# Shaping a nanobody against a DUF4160 protein

The target is a DUF4160 domain-containing protein from Pseudomonadota: MPTLLKIKGYRFYFHSNELGEPPHVHVDKDGRSAKFWLESVTVARNHHLTSLELREIGRIISSHRIDFIGRWHEHFDSH

The starting nanobody, numbered sequentially along its chain: EVQLVESGGGLVQAGGSLRLSCVASGIDMSTAYMAWYRQPPGNERDWVATILGDGTVYADSVKGRFTVSRDNAKNTLYLQMNSLEPEDTATYYCWDHRRRIWGQGTLVTVSS

Modelled complex:
Amino acid sequence: MPTLLKIKGYRFYFHSNELGEPPHVHVDKDGRSAKFWLESVTVARNHHLTSLELREIGRIISSHRIDFIGRWHEHFDSH
Amino acid sequence: EVQLVESGGGLVQAGGSLRLSCVASGIDMSTAYMAWYRQPPGNERDWVATILGDGTVYADSVKGRFTVSRDNAKNTLYLQMNSLEPEDTATYYCWDHRRRIWGQGTLVTVSS
């Protein structure tokens, strides 16, 4: 489960068993977590992150969007 | 209906350059979410590069050598390939992420 970025207490990472799904990123902070779709930068799943935190996470993902997508493909679509 | 047609493949010597085209009928190229993949002989299809809106990103194996661009008026996606090596030999495909369709492919052979 490679870590992509750590910033402001958030850890962004890929989960090893997301086969067949569109590019996405997981984020956690203090035992709380969420999943975001990378194309749209929208929440797929939220486990107790606040609305304020989700907006902040969305801004961070937006500034890294194409890089996270590239790293997704390197991790899942390269041999 | 949406149709992707690749062209521009051929035989090229190592160190050479080649430009591939993908004509994307029925796609608004200005907002495209598209990719180039390649399939080396006898191997699986590997990701090469992605364009999403104005952003582009490349596989590590082609970074600095390949460039994706587009011409919105011609509804065409390009792959400029420089400093070609024999390991770049493959059939190259364009892919539309949103419609999940492939083109027919265009063969690139890089000789030593």
């Amino acid at each position: 489960m490679p870590t992509l970025l750590k910033i402001k207490g958030y850890r962004f990472y890929f989960h090893s068993n997301e086969l067949g799904e569109p590019p996405h990123v997981h984020v956690d902070k203090d035992g709380r977590s969420a999943k975001f779709w990378l194309e749209s930068v929208t929440v797929a799943r939220n486990h107790h992150l606040t609305s304020l935190e989700l907006r902040e996470i969305g801004r961070i993902i937006s500034s890294h969007r194409i890089d996270f997508i590239g790293r997704w493909h390197e991790h899942f679509d390269s041999h | 209906e949406v149709q992707l047609v690749e062209s521009g493949g051929g035989l090229v010597q190592a160190g050479g350059s080649l430009r591939l085209s993908c004509v994307a009928s029925g796609i608004d190229m200005s907002t495209a979410y598209m990719a180039w993949y390649r399939q080396p002989p006898g191997n699986e299809r590997d990701w090469v590069a992605t364009i999403l809106g104005d952003g582009t990103v490349y596989a590590d194996s082609v970074k600095g050598r390949f460039t994706v661009s587009r011409d919105n008026a011609k509804n065409t996606l390009y792959l400029q390939m420089n400093s070609l090596e024999p390991e770049d030999t493959a059939t190259y495909y364009c892919w539309d992420h949103r419609r999940r369709i492939w083109g027919q492919g265009t063969l690139v052979t890089v000789s030593s």

The structures and binding effects described here may be plausible, but all are computed rather than measured.

## CDR1 and CDR3 beside the target's loops

The first variant makes the substitution Tyr33→Arg in the binder's CDR1, where the tyrosine rests against target Glu39. It ranks far below the starting design, and the nanobody can no longer be placed reliably on the target. Arginine looks like a natural partner for glutamate, but the aromatic ring may matter more here than an opposite charge. The starting design remains the template, the best design so far and the base for the next variant.

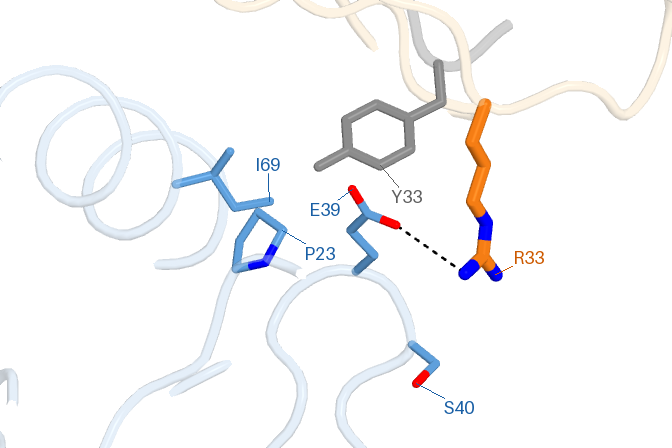
Tyr33→Arg, with the old side chain in gray, the new one in orange, and target Pro23, Glu39, Ser40 and Ile69 in blue. In every panel, a dashed line is a polar contact in that particular model; the text follows the consensus of the predictions, so the two can differ.

In CDR3, Arg100→Trp replaces a residue with no consistent target contact. Computed binding is essentially unchanged. The indole lies against target Gly20, a contact apparently too modest to matter by itself, and the template keeps arginine.

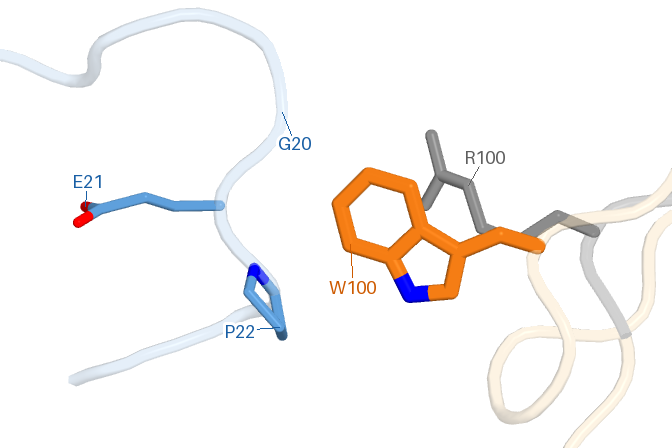
Arg100→Trp beside target Gly20, Glu21 and Pro22.

## CDR2 along the target helix

Val57→Gln changes a binder residue that nestles against Ile66 and Gly70 on a target helix. The substitution is predicted to destabilize the complex severely, leaving no dependable binding geometry. Glutamine is longer and more polar than valine, and probably fits this close, nonpolar contact poorly.

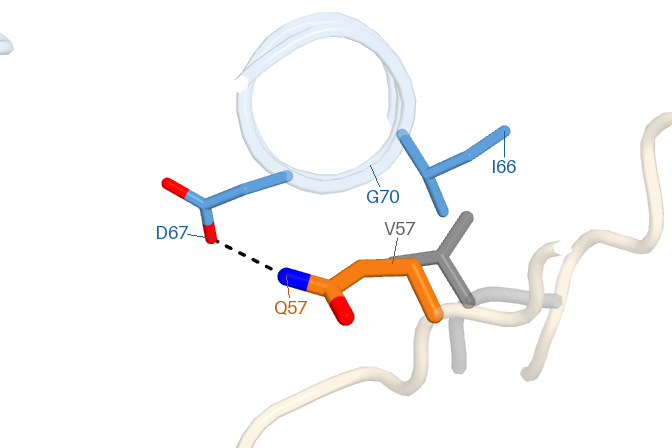
Val57→Gln with target Ile66, Asp67 and Gly70.

Thr50→Ser removes a methyl group from a side chain that grazes target Ile69 and His73. The variant scores level with the template and is not kept. Serine skims only His73, while binder Tyr33 gains a hydrogen bond to that histidine and binder Arg98 settles against target Glu39. These extra contacts bring no evident net benefit.

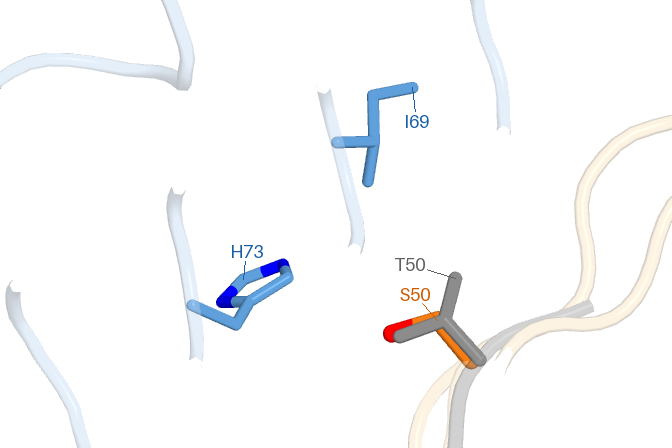
Thr50→Ser near target Ile69 and His73.

Ala59→Met lengthens a residue in faint contact with target Glu74. The ranking hardly moves, so alanine stays. Methionine makes the same marginal contact, suggesting that its extra length finds little to hold. Elsewhere, binder Arg98 gains packing with target Glu39, and binder Asp60 loses its packing with Glu74.

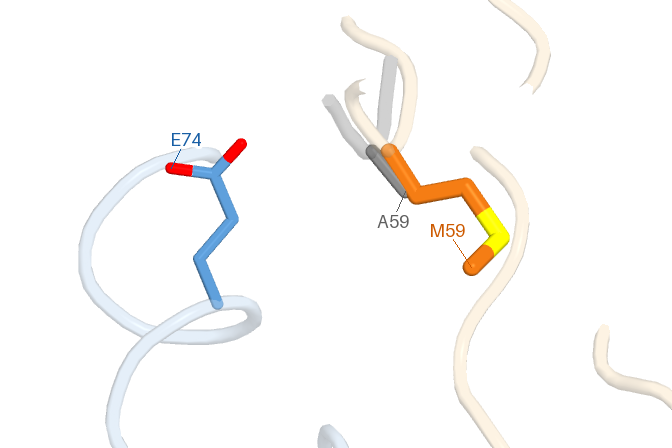
Ala59→Met next to target Glu74.

Thr56→Arg puts a long, charged side chain where threonine just brushes target Ile66. Computed binding goes up, and this variant becomes the template. Arginine touches Ile66 just as lightly, so the contacts do not explain the gain.

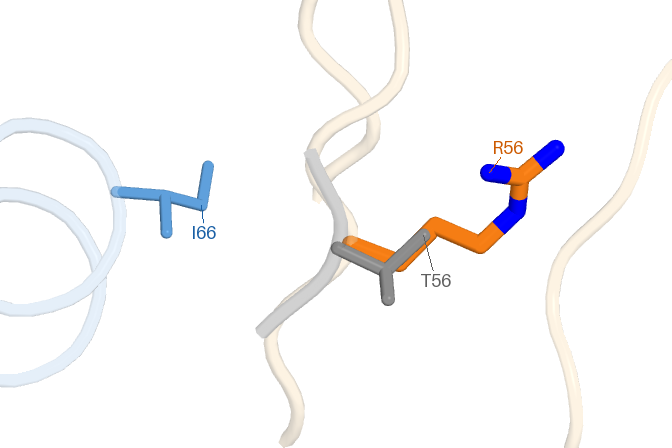
Thr56→Arg beside target Ile66.

Next door, Gly55→Ala adds a methyl group to another residue at the edge of target Ile66. The variant scores far below the template. Alanine sits more firmly against Ile66, and binder Tyr33 picks up target Pro23, so added contact is clearly no guarantee of a higher rank. One possibility is that the CDR2 turn needs a backbone shape that only glycine adopts easily.

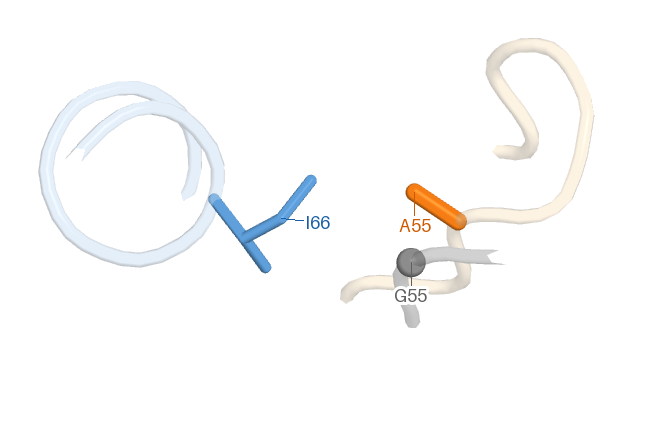
Gly55→Ala with target Ile66.

## CDR1 and CDR2 between target Glu39 and the helix

One variant combines Tyr33→Asn and Ala59→Lys, replacing the ring that leans on target Glu39 and the methyl that grazes target Glu74. Computed binding drops sharply, and the model cannot settle on a placement. The two effects cannot be separated, though losing the ring would be consistent with the result for Tyr33→Arg.

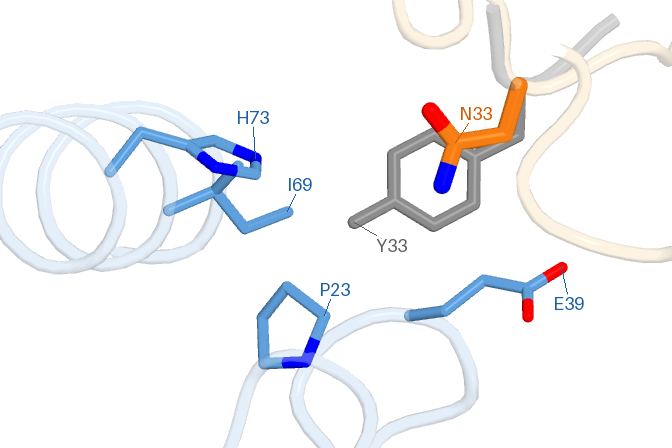
Tyr33→Asn, with the variant laid onto the earlier design's pose, near target Pro23, Glu39, Ile69 and His73.

Leu52→Phe enlarges a binder side chain that, in the current template, lies against target Glu39 and Arg65. It ranks much lower. The ring keeps Arg65 but trades Glu39 for Ile66 and Ile69, while binder Tyr33 meets target Pro23 and binder Thr50 hydrogen-bonds to target His73. These contacts offer no clear reason for the drop, although a bulky, rigid ring may force a less comfortable fit.

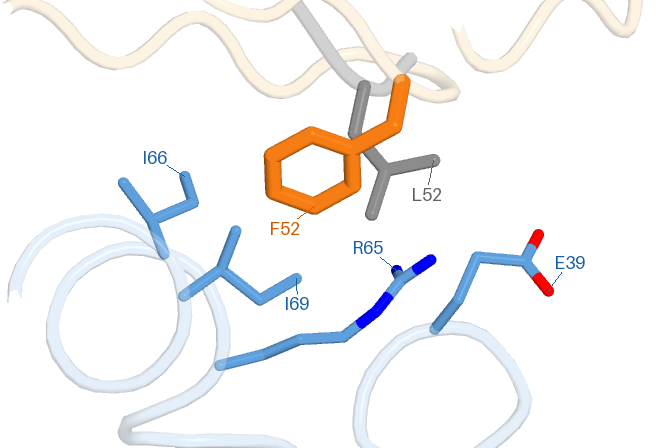
Leu52→Phe among target Glu39, Arg65, Ile66 and Ile69.

Arg56→Lys keeps the positive charge at a position that only skims target Ile66. Predicted stability stays about the same, and arginine is retained. Lysine makes a similar glancing contact, and binder Leu52 loses its packing with target Glu39. Arginine's guanidinium group therefore seems dispensable.

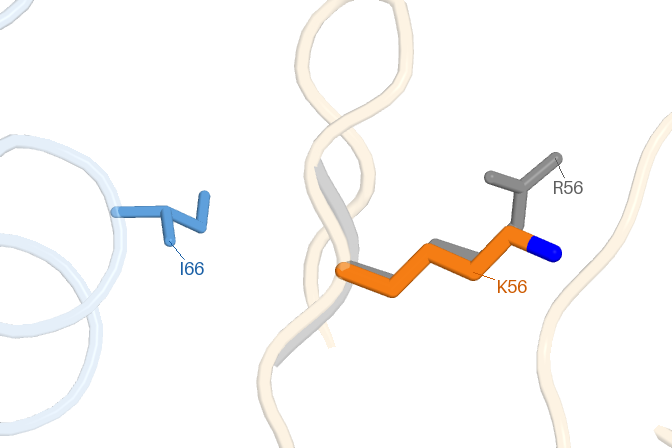
Arg56→Lys near target Ile66.

Ala59→Val tries a branched side chain where alanine lightly meets target Glu74. The variant ranks alongside the template and is set aside. Valine brushes both Glu74 and target Ser78 without engaging either closely, as expected of a position on the rim of the interface.

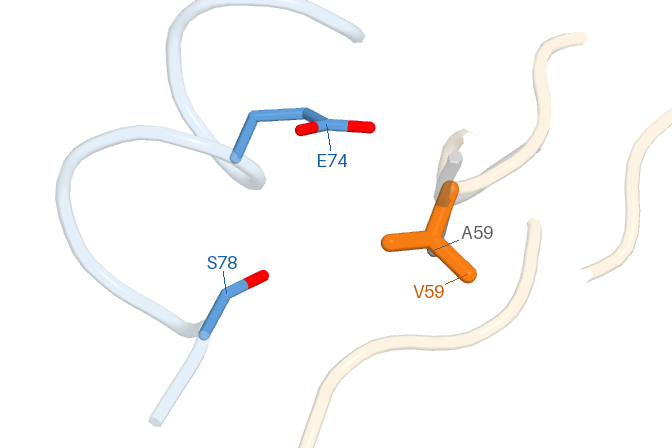
Ala59→Val with target Glu74 and Ser78.

## Around target His73 and the Gly20–Pro23 loop

His97→Glu introduces an acid into CDR3, replacing a residue in slight contact with target His73. The substitution is predicted to stabilize the complex, and it joins Arg56 in the template. Glutamate lightly contacts target Pro22, Pro23 and His73. A carboxylate may suit the neighboring histidine better, though no hydrogen bond between them appears in this variant.

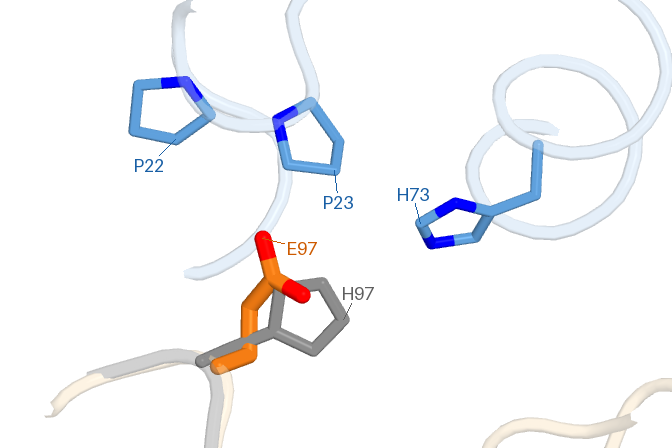
His97→Glu beside target Pro22, Pro23 and His73.

Tyr33→Phe and Arg100→Trp are made together. In the template, the tyrosine rests on target Glu39, and the arginine now grazes target Gly20 and Pro22. The pair scores above the template, and both are carried forward. Phe33 contacts target Ile69 as well as Glu39, Trp100 spreads across target Gly20, Glu21 and Pro22, and binder Glu97 gains a hydrogen bond to target His73. Broader packing by the rings is a plausible reason, but neither substitution can take sole credit: phenylalanine is not tested alone, and tryptophan alone makes little difference in the starting design.

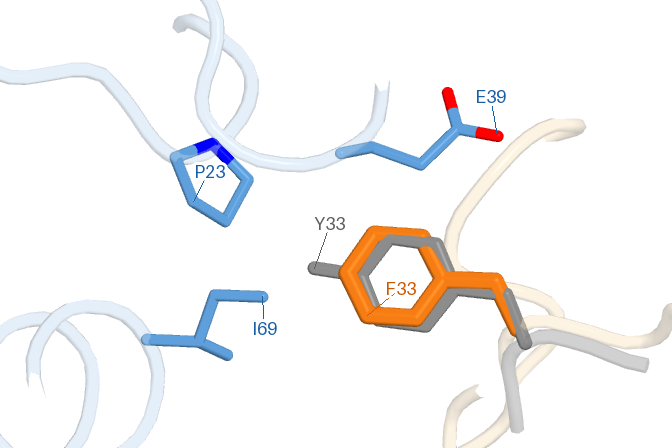
Tyr33→Phe with target Pro23, Glu39 and Ile69.

Trp100→Lys exchanges the ring covering target Gly20, Glu21 and Pro22 for a flexible, charged chain. Computed binding goes down, so tryptophan stays. Lysine hydrogen-bonds to the backbone of Gly20 but gives up the broad packing. Binder Phe33 and Glu97 both gain packing with target Pro23, while Glu97 loses its bond to target His73. In this background, a flat surface seems to serve the loop better than a polar tip.

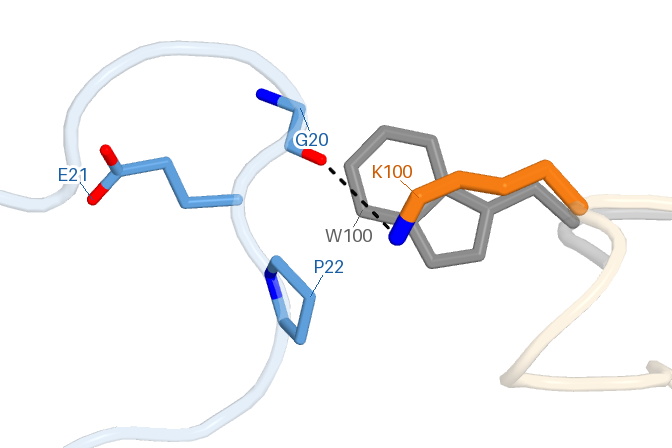
Trp100→Lys against target Gly20, Glu21 and Pro22.

## The helix face around target Ile66

Val57→Leu keeps a hydrocarbon side chain against target Ile66 and Gly70, but adds a carbon and moves the branch point. The variant ranks far lower, and its position on the target becomes uncertain. Since both leucine and glutamine fare poorly, polarity alone cannot be the explanation. The site probably depends on valine's compact shape.

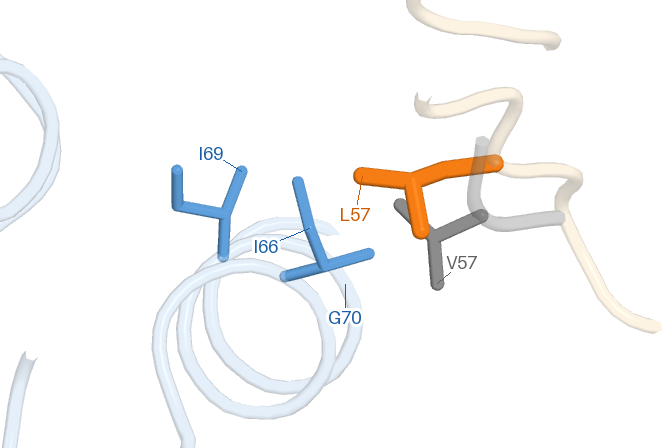
Val57→Leu near target Ile66, Ile69 and Gly70.

Thr50→His places a ring where threonine only just reaches target Ile69 and His73. Computed binding falls steeply, with no trustworthy arrangement of the complex. Given that serine is tolerated, the likely problem is a lack of room for histidine.

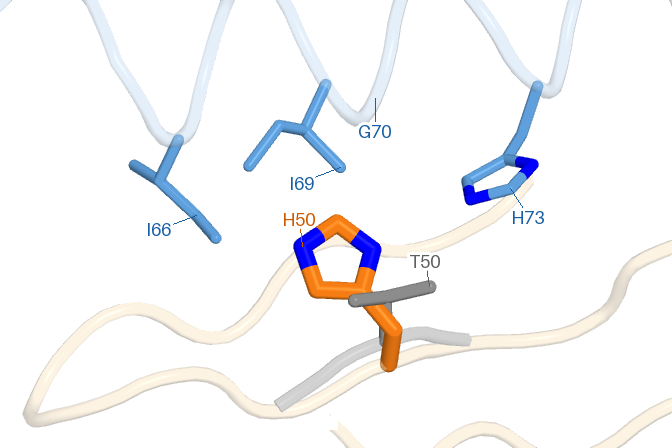
Thr50→His, with the variant laid onto the earlier design's pose, beside target Ile66, Ile69, Gly70 and His73.

Arg56→Ile removes the charge from the residue that brushes target Ile66. It scores about the same as the template, which keeps arginine. Isoleucine's contact with Ile66 is equally slight. With arginine, lysine and isoleucine all comparable, positive charge is unlikely to explain the earlier gain over threonine.

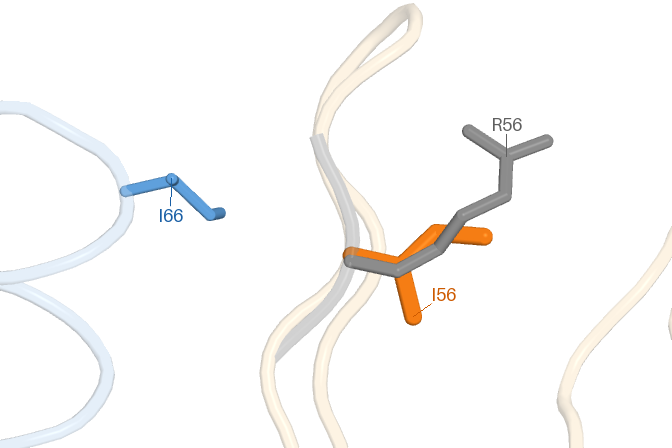
Arg56→Ile next to target Ile66.

## The interface as a whole

The best design carries Tyr33→Phe, Thr56→Arg, His97→Glu and Arg100→Trp. It ranks far above the starting nanobody, and its interface is predicted with confidence.

Its sequence is: EVQLVESGGGLVQAGGSLRLSCVASGIDMSTAFMAWYRQPPGNERDWVATILGDGRVYADSVKGRFTVSRDNAKNTLYLQMNSLEPEDTATYYCWDERRWIWGQGTLVTVSS

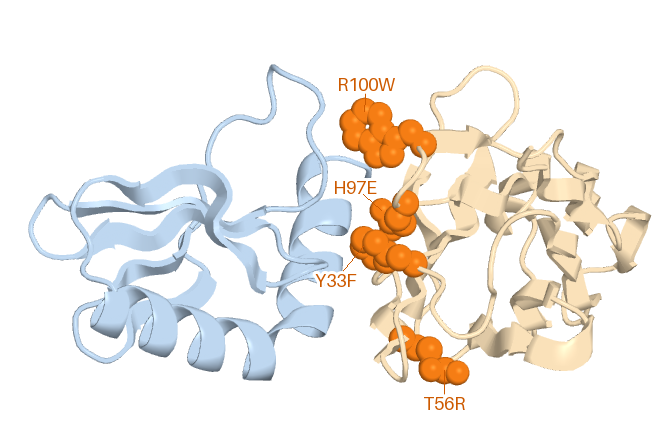
The whole final complex, with the target in pale blue, the binder in pale orange, and side chains that differ from the start as orange spheres.

Much of the modelled interface comes from the binder's framework. Trp47 lies across target Gly70, His73, Glu74 and Asp77, and shares a backbone hydrogen bond with Asp77. Binder Tyr37 hydrogen-bonds to target His73 and Asp77, binder Glu44 and Asp46 to target His79, and binder Asp60 makes a backbone hydrogen bond with target Glu74 despite their like charges. In CDR3, Arg98 forms a salt bridge with target Glu39. None of these binder residues is varied, so their importance is inferred from contacts alone.

At the binder positions that are varied, the predictions favor an aromatic ring at 33 against target Glu39 and Ile69, glutamate at 97 beside target His73, and, in that company, tryptophan at 100 over the target's Gly20–Pro22 stretch. Along the helix they favor a close fit: a small side chain at 50, leucine at 52, glycine at 55 and valine at 57. Position 56 does about equally well with arginine, lysine or isoleucine, and 59 with alanine, methionine or valine. The predictions argue against trading the rings at 33 and 100 for flexible positive side chains, and against adding bulk at 50, 52, 55 or 57, even where that bulk creates new contacts.